# Refining a helical minibinder against a DUF982 protein

The starting design is a 93-residue minibinder that lays its first two helices against a DUF982 domain-containing protein from Mesorhizobium.

Target sequence: MGTFLPLFVKLVDRKSMTVSSICEAEDALQGQWPNKGAAAYRDACRLIAEAKDGSCSPAVAFAAFKAAAIDQHLLQPEPGARHVEQRAINHRDDEPPSPSIK

Starting binder sequence: SIEREVEQLIKILERLAERGDDKEDVLALIADIVESLSPEQLQYFIKQIIKSKNEKLKRYFREFYEIANGNSESREIFPEAFREAFEKAFRSS

In silico complex, binder last:
């Protein structure tokens, strides 16, 4: 079973989850969502279940899950991403005369 | 079926587009869909977008298309075929 681009989802109880598979999406859907009556949430639950049964393609089900998370503002930036290590390393080729050394 | 699954995605996207917020997340979702659907699913998906009467969804897709078309040639095949059909639908209106 393939995996998808990871989603970082924060549920109502402040639990954060990384979701990159149908099984992980199912686990997340069982957590504390702000509105389990929302159409997007219910569609995600149904399509994820269908993907586990093999009657819906995983890509369609995962997209529905992501849509439900967007609908309720649960998506987070990548937590613990080393975005602080944007250490973009800039002090190497700021000098113009350095002929590229490849 | 492929049609039923794609039609579910279209309804989901139309619902998000009608809210008018979270634009960057919606554009990213569109990109994920385009990259993850099978060729047969993607063909039907694009056809449904072109036929959709939801102008907000079409506007999101146009923005996605402009971004993908302006990046590099990595989207050449997809943007070209999609662009021709999409532009015909808009130009004749």

Binder L9, I12, L16, L29 and I33 cover a largely nonpolar stretch of target helix formed by V60, A63, A64, A67 and I70. Around it, binder R15, R19 and D32 make salt bridges with target D43, D71 and K66, respectively.

All structures and outcomes here are computed, with binding judged by a prediction model's score for the interface rather than by experiment. Each design is made from, and compared with, the best so far, called the working design. Replacements always refer to the binder.

## E5→W/R19→Y

In the first helix, E5 packs against target C56 and V60 and hydrogen-bonds to S57, while R19 engages target D71 and H73. The design is far inferior by the score. Tryptophan lies against target L47 and V60, tyrosine finds no steady partner, and the binder shifts. Losing polar anchors at both ends of the helix probably outweighs the new packing.

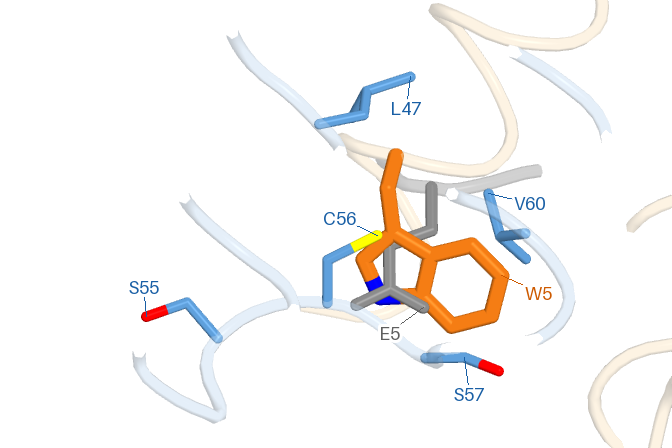
E5→W near target L47, C56, S57 and V60, with the old side chain gray, the new one orange and target residues blue. Here and below, any dashes link polar atoms that lie close in one sampled model; only those that persist from model to model count as bonds in the text.

## R4→N/Q8→S

R4 pairs with target E50 but sits near the like-charged R46, to which binder Q8 hydrogen-bonds. Shortening both is predicted to be neutral, and the working design stays. Asparagine loses contact and serine only grazes target R46 and L47. Relief of repulsion may offset the lost bonds.

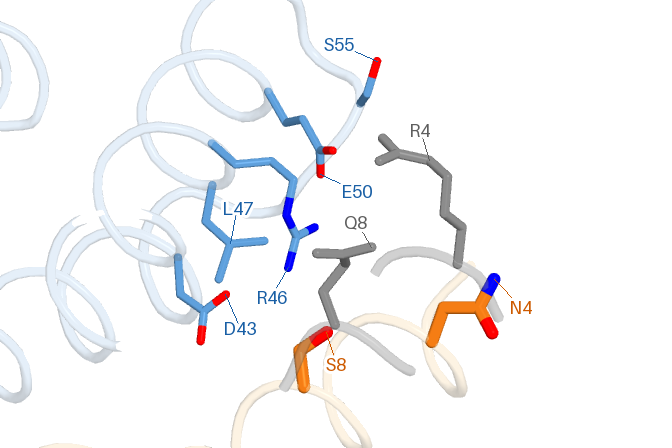
R4→N/Q8→S near target D43, R46, L47 and E50.

## A28→S/L37→I

A28, in the second helix, brushes target K66, and L37, in the following loop, brushes target V60. This pair is predicted to be beneficial and becomes the working design. Serine hydrogen-bonds to K66, while isoleucine lightly touches target A59 and V60. A small hydroxyl suits a neighboring lysine, although either replacement could be responsible.

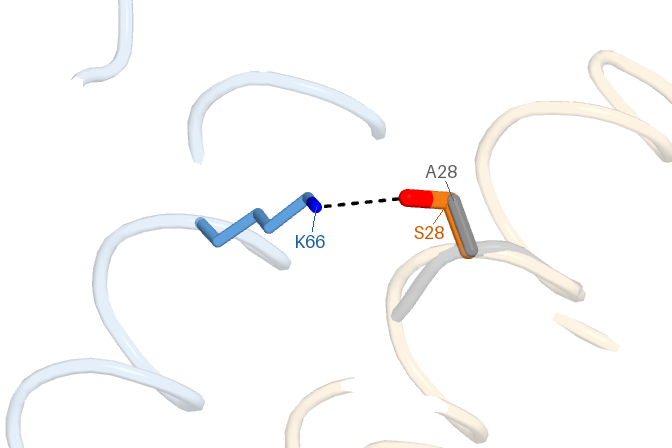
A28→S beside target K66.

## E5→K/L16→M/L29→Q

E5 holds target S57, L16 covers target A67, I70 and D71, and L29 rests on target A63, K66, A67 and I70. By the score, the result is greatly inferior. The binder adopts a different pose, in which lysine makes no hydrogen bonds to S57 and methionine misses D71. Glutamine bonds to the A63 backbone but leaves A67 and I70, suggesting that a polar group serves this nonpolar patch poorly.

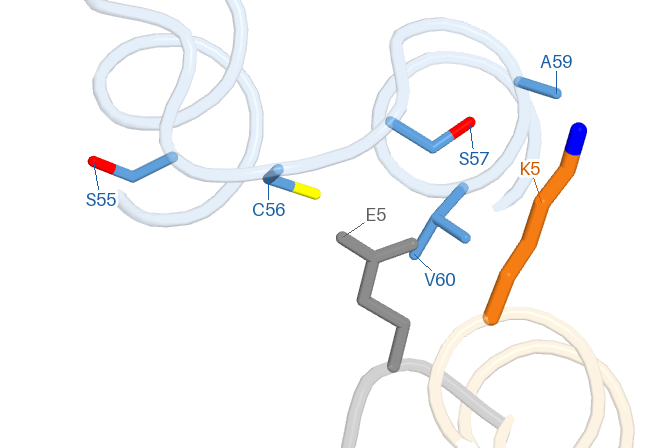
E5→K near target C56, S57 and V60.

## L9→W/L29→F/I37→V

L9 packs on target V60, I37 grazes it, and L29 spans the target helix from A63 to I70. The replacements are predicted to be strongly deleterious. Tryptophan retains V60, but phenylalanine keeps only A63 and valine leaves V60. Binder E5 also loses its bonds to target S57. The bulky rings may push the helices out of place.

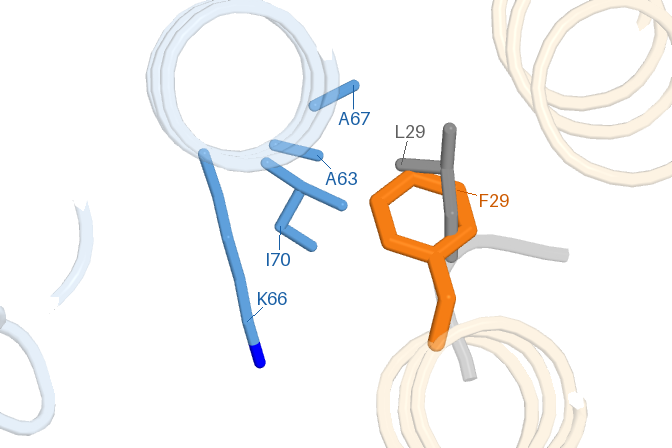
L29→F against target A63, K66, A67 and I70.

## E35→R/G70→R/S74→F

These residues, in the second, fourth and fifth helices, have no steady contact with the target. The design is superior by the score, so all three replacements are kept. R35 just reaches target L5, while binder R70 and F74 remain unengaged. The contacts do not explain the gain.

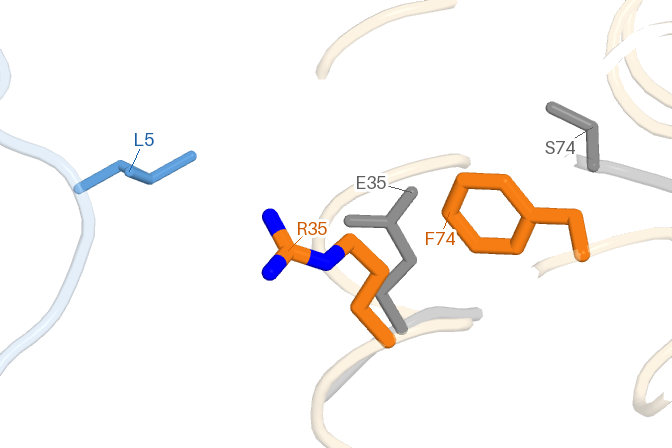
E35→R/S74→F, with target L5.

## R19→A/L29→F

R19 bonds to target D71 and H73, and L29 lies over target A63, K66, A67 and I70. The combination is predicted to be deleterious. Alanine makes no steady contact, phenylalanine misses I70, and binder D22 lets go of target I70 and H73. This end of the interface seems to loosen.

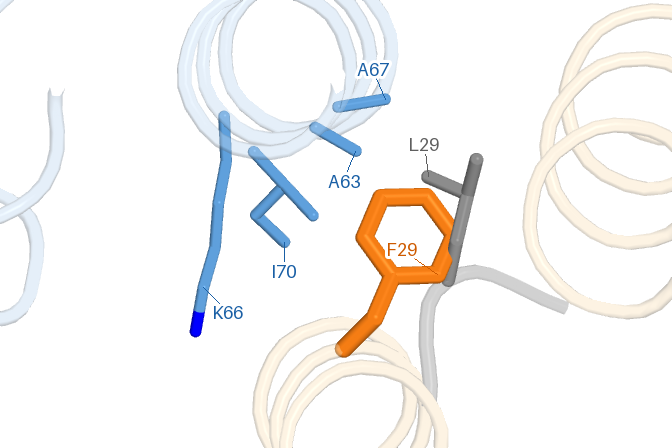
L29→F beside target A63, K66, A67 and I70.

## R15→K/R19→D/I37→T

R15 packs on target A39 and A40 and pairs with D43, R19 pairs with target D71, and I37 skims target A59 and V60. The score rates this design far inferior. Lysine preserves the salt bridge without the packing, and threonine loses contact. Aspartate puts negative charge beside D71, probably turning attraction into repulsion.

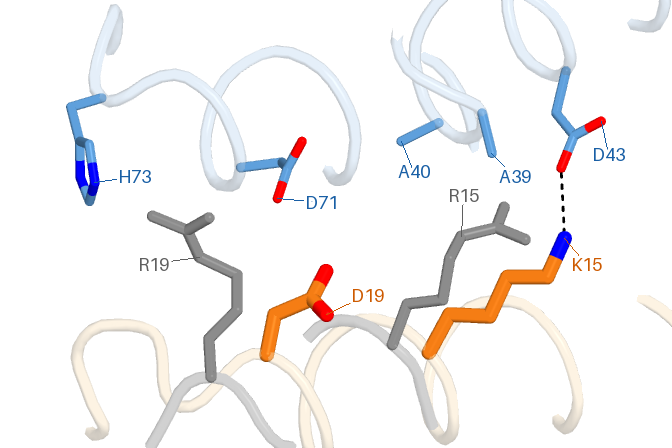
R15→K/R19→D near target A39, A40, D43, D71 and H73.

## L9→M/R35→K

L9 sits on target V60, and R35 lightly touches target L5. The outcome is inferior by the score. Methionine reaches target A59 as well as V60, lysine loses L5, and binder E5 gives up its bond to the target S57 backbone. The shift in pose may cost more than the wider packing returns.

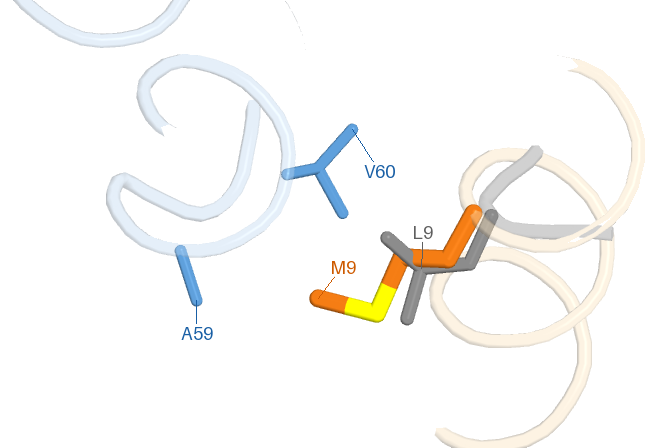
L9→M near target A59 and V60, with the old binder laid onto the new pose.

## L9→V/D32→E

L9 contacts target V60, while D32 forms a salt bridge with target K66. These conservative replacements are predicted to be deleterious. Valine still meets V60, but glutamate packs against target F62 and K66 without the salt bridge, and the binder shifts. Side-chain length may matter here as well as charge.

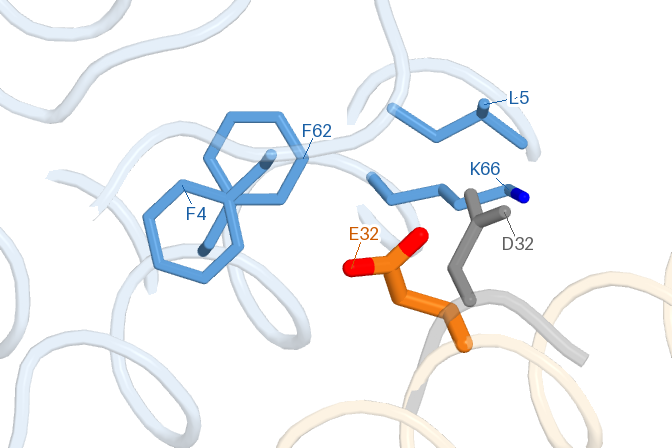
D32→E near target F4, L5, F62 and K66, with the old binder laid onto the new pose.

## Q41→M/P79→S/S92→N

Q41, in the third helix, grazes target S57 and V60, whereas loop residues P79 and S92 have no steady partners. The score is essentially unchanged, and the replacements are not kept. Methionine only brushes V60, and the loop positions stay unengaged. New packing on target I89 perhaps balances the lost bond between binder D22 and target H73.

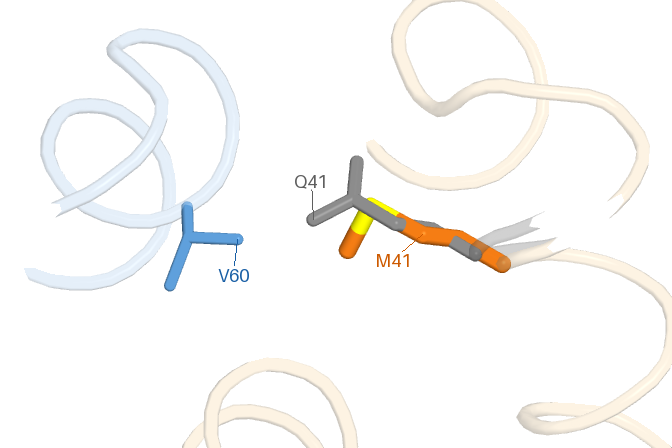
Q41→M near target V60, with the old binder laid onto the new pose.

## K11→M/I77→Q

Neither K11, in the first helix, nor I77, in the fifth, steadily touches the target. The pair proves superior by the score and enters the working design. Methionine grazes target D43 and glutamine target V84. As the pose shifts, binder E24 and L27 pack on target I89, and binder S28 bonds to target R82. The benefit is probably indirect, coming from this wider interface.

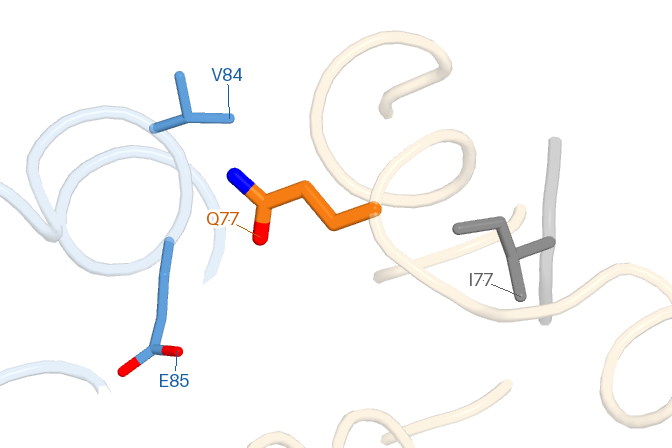
I77→Q near target V84 and E85, with the old binder laid onto the new pose.

## R15→M/E24→D

R15 rests on target A39 and pairs with D43, while E24 packs on target I89. Replacing both is predicted to be deleterious. Methionine moves to target D71, aspartate makes no steady contact, and binder L27 also leaves I89. The lost salt bridge and the shorter reach are both plausible causes.

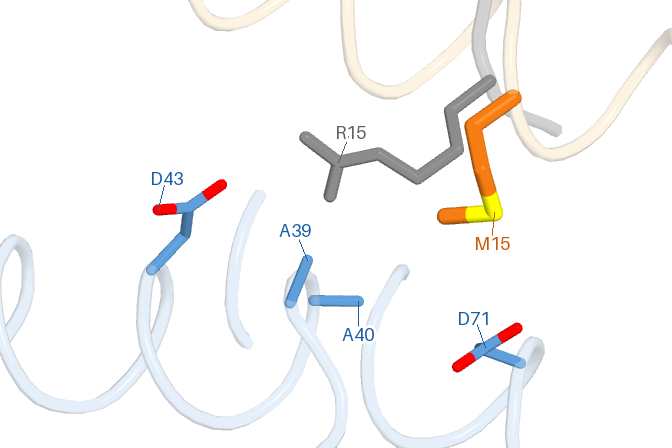
R15→M near target A39, A40, D43 and D71.

## Q8→I/S36→D

Q8 hydrogen-bonds to target R46, and S36, late in the second helix, packs on target F4. This design is inferior by the score. Isoleucine trades the bond for packing on target L47, and aspartate retains F4. Binder S28 and D32 both lose target R82, which may account for the decline.

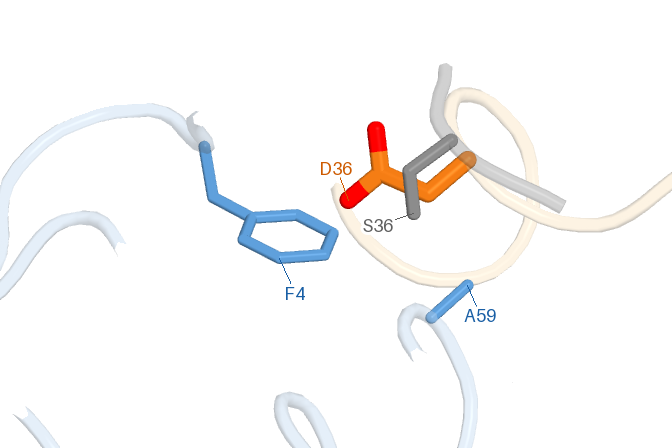
S36→D near target F4 and A59.

## S36→D/I37→V

S36 lies against target F4, and I37 skims target A59 and V60. The predicted effect is deleterious. Aspartate now only brushes F4 and A59, and valine only A59. The bonds to target R82 vanish again, hinting that an added negative charge disturbs that polar network.

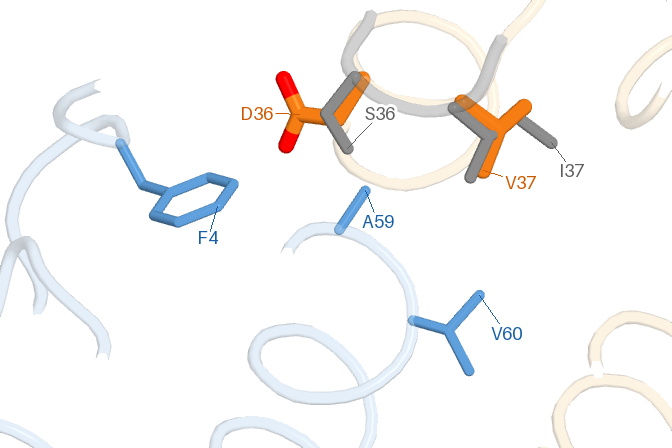
S36→D/I37→V near target F4, A59 and V60.

## L16→F/A31→V

L16 packs on target A67, I70 and D71, while A31 grazes target E85. By the score, the larger side chains are inferior. Phenylalanine keeps leucine's partners and valine has none, but binder R19 loses its hydrogen bonds to target D71 and H73. The ring may displace this neighboring anchor.

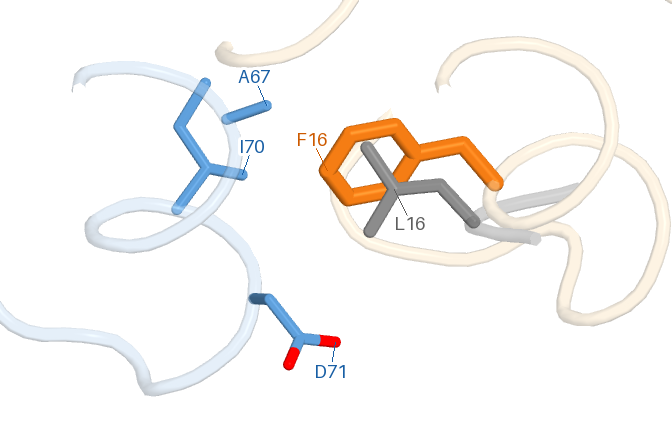
L16→F against target A67, I70 and D71, with the old binder laid onto the new pose.

## I12→L/D25→E/S36→D

I12, D25 and S36 pack on target A64, I70 and F4, respectively. Together the replacements are predicted to be deleterious. All keep those partners, with leucine adding target A67 and glutamate target L75, yet the bonds to target R82 disappear. That loss accompanies every design containing S36→D, making it the likely cause, though it is never tested alone.

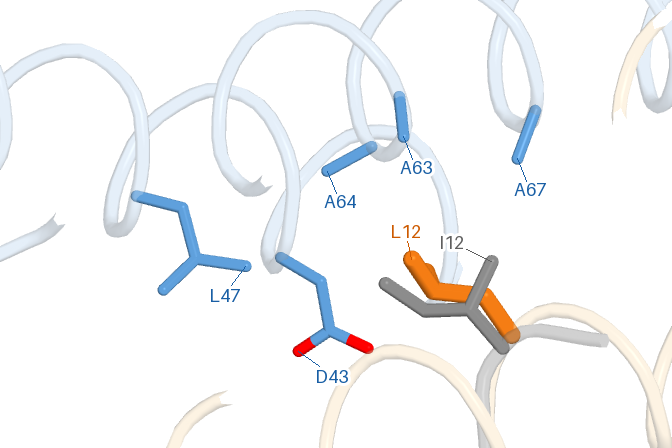
I12→L near target A63, A64 and A67.

## The final design

The best design carries K11→M/A28→S/E35→R/L37→I/G70→R/S74→F/I77→Q. It is far superior to the start by the score, and its interface is confidently predicted.

Final binder sequence: SIEREVEQLIMILERLAERGDDKEDVLSLIADIVRSISPEQLQYFIKQIIKSKNEKLKRYFREFYEIANRNSEFREQFPEAFREAFEKAFRSS

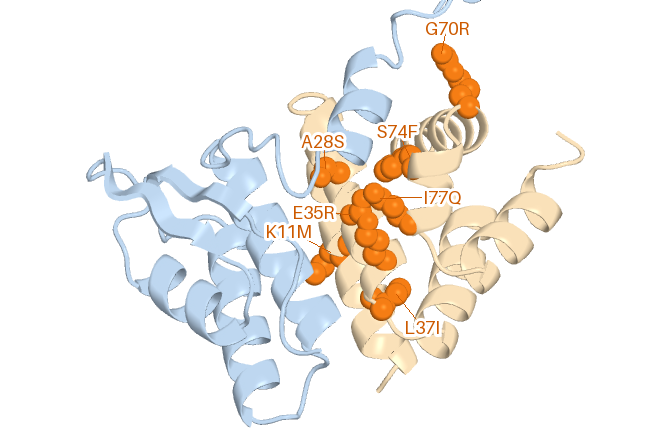
The whole final complex, with the target pale blue, the binder pale orange and side chains that differ from the start as orange spheres.

## What this target wants

The predictions favor an aliphatic center, with binder L9, I12, L16, L29 and I33 covering the target helix from V60 to I70. Around it they favor polar anchors: binder E5 at target S57, and arginines at binder positions 15 and 19 facing target D43 and D71.

They also favor extending the interface toward the target's C-terminal region. In the final model, binder S28 and a short acidic D32 engage target K66 and R82, and binder R35 pairs with target E85. Binder E24 and L27 pack on target I89, and binder F74 on target E85 and A88.

Because replacements come in groups, individual effects remain inferences. Still, the predictions argue against aromatic rings at binder positions 9, 16 and 29, aspartate at 19 or 36, and giving up the polar anchors for extra packing.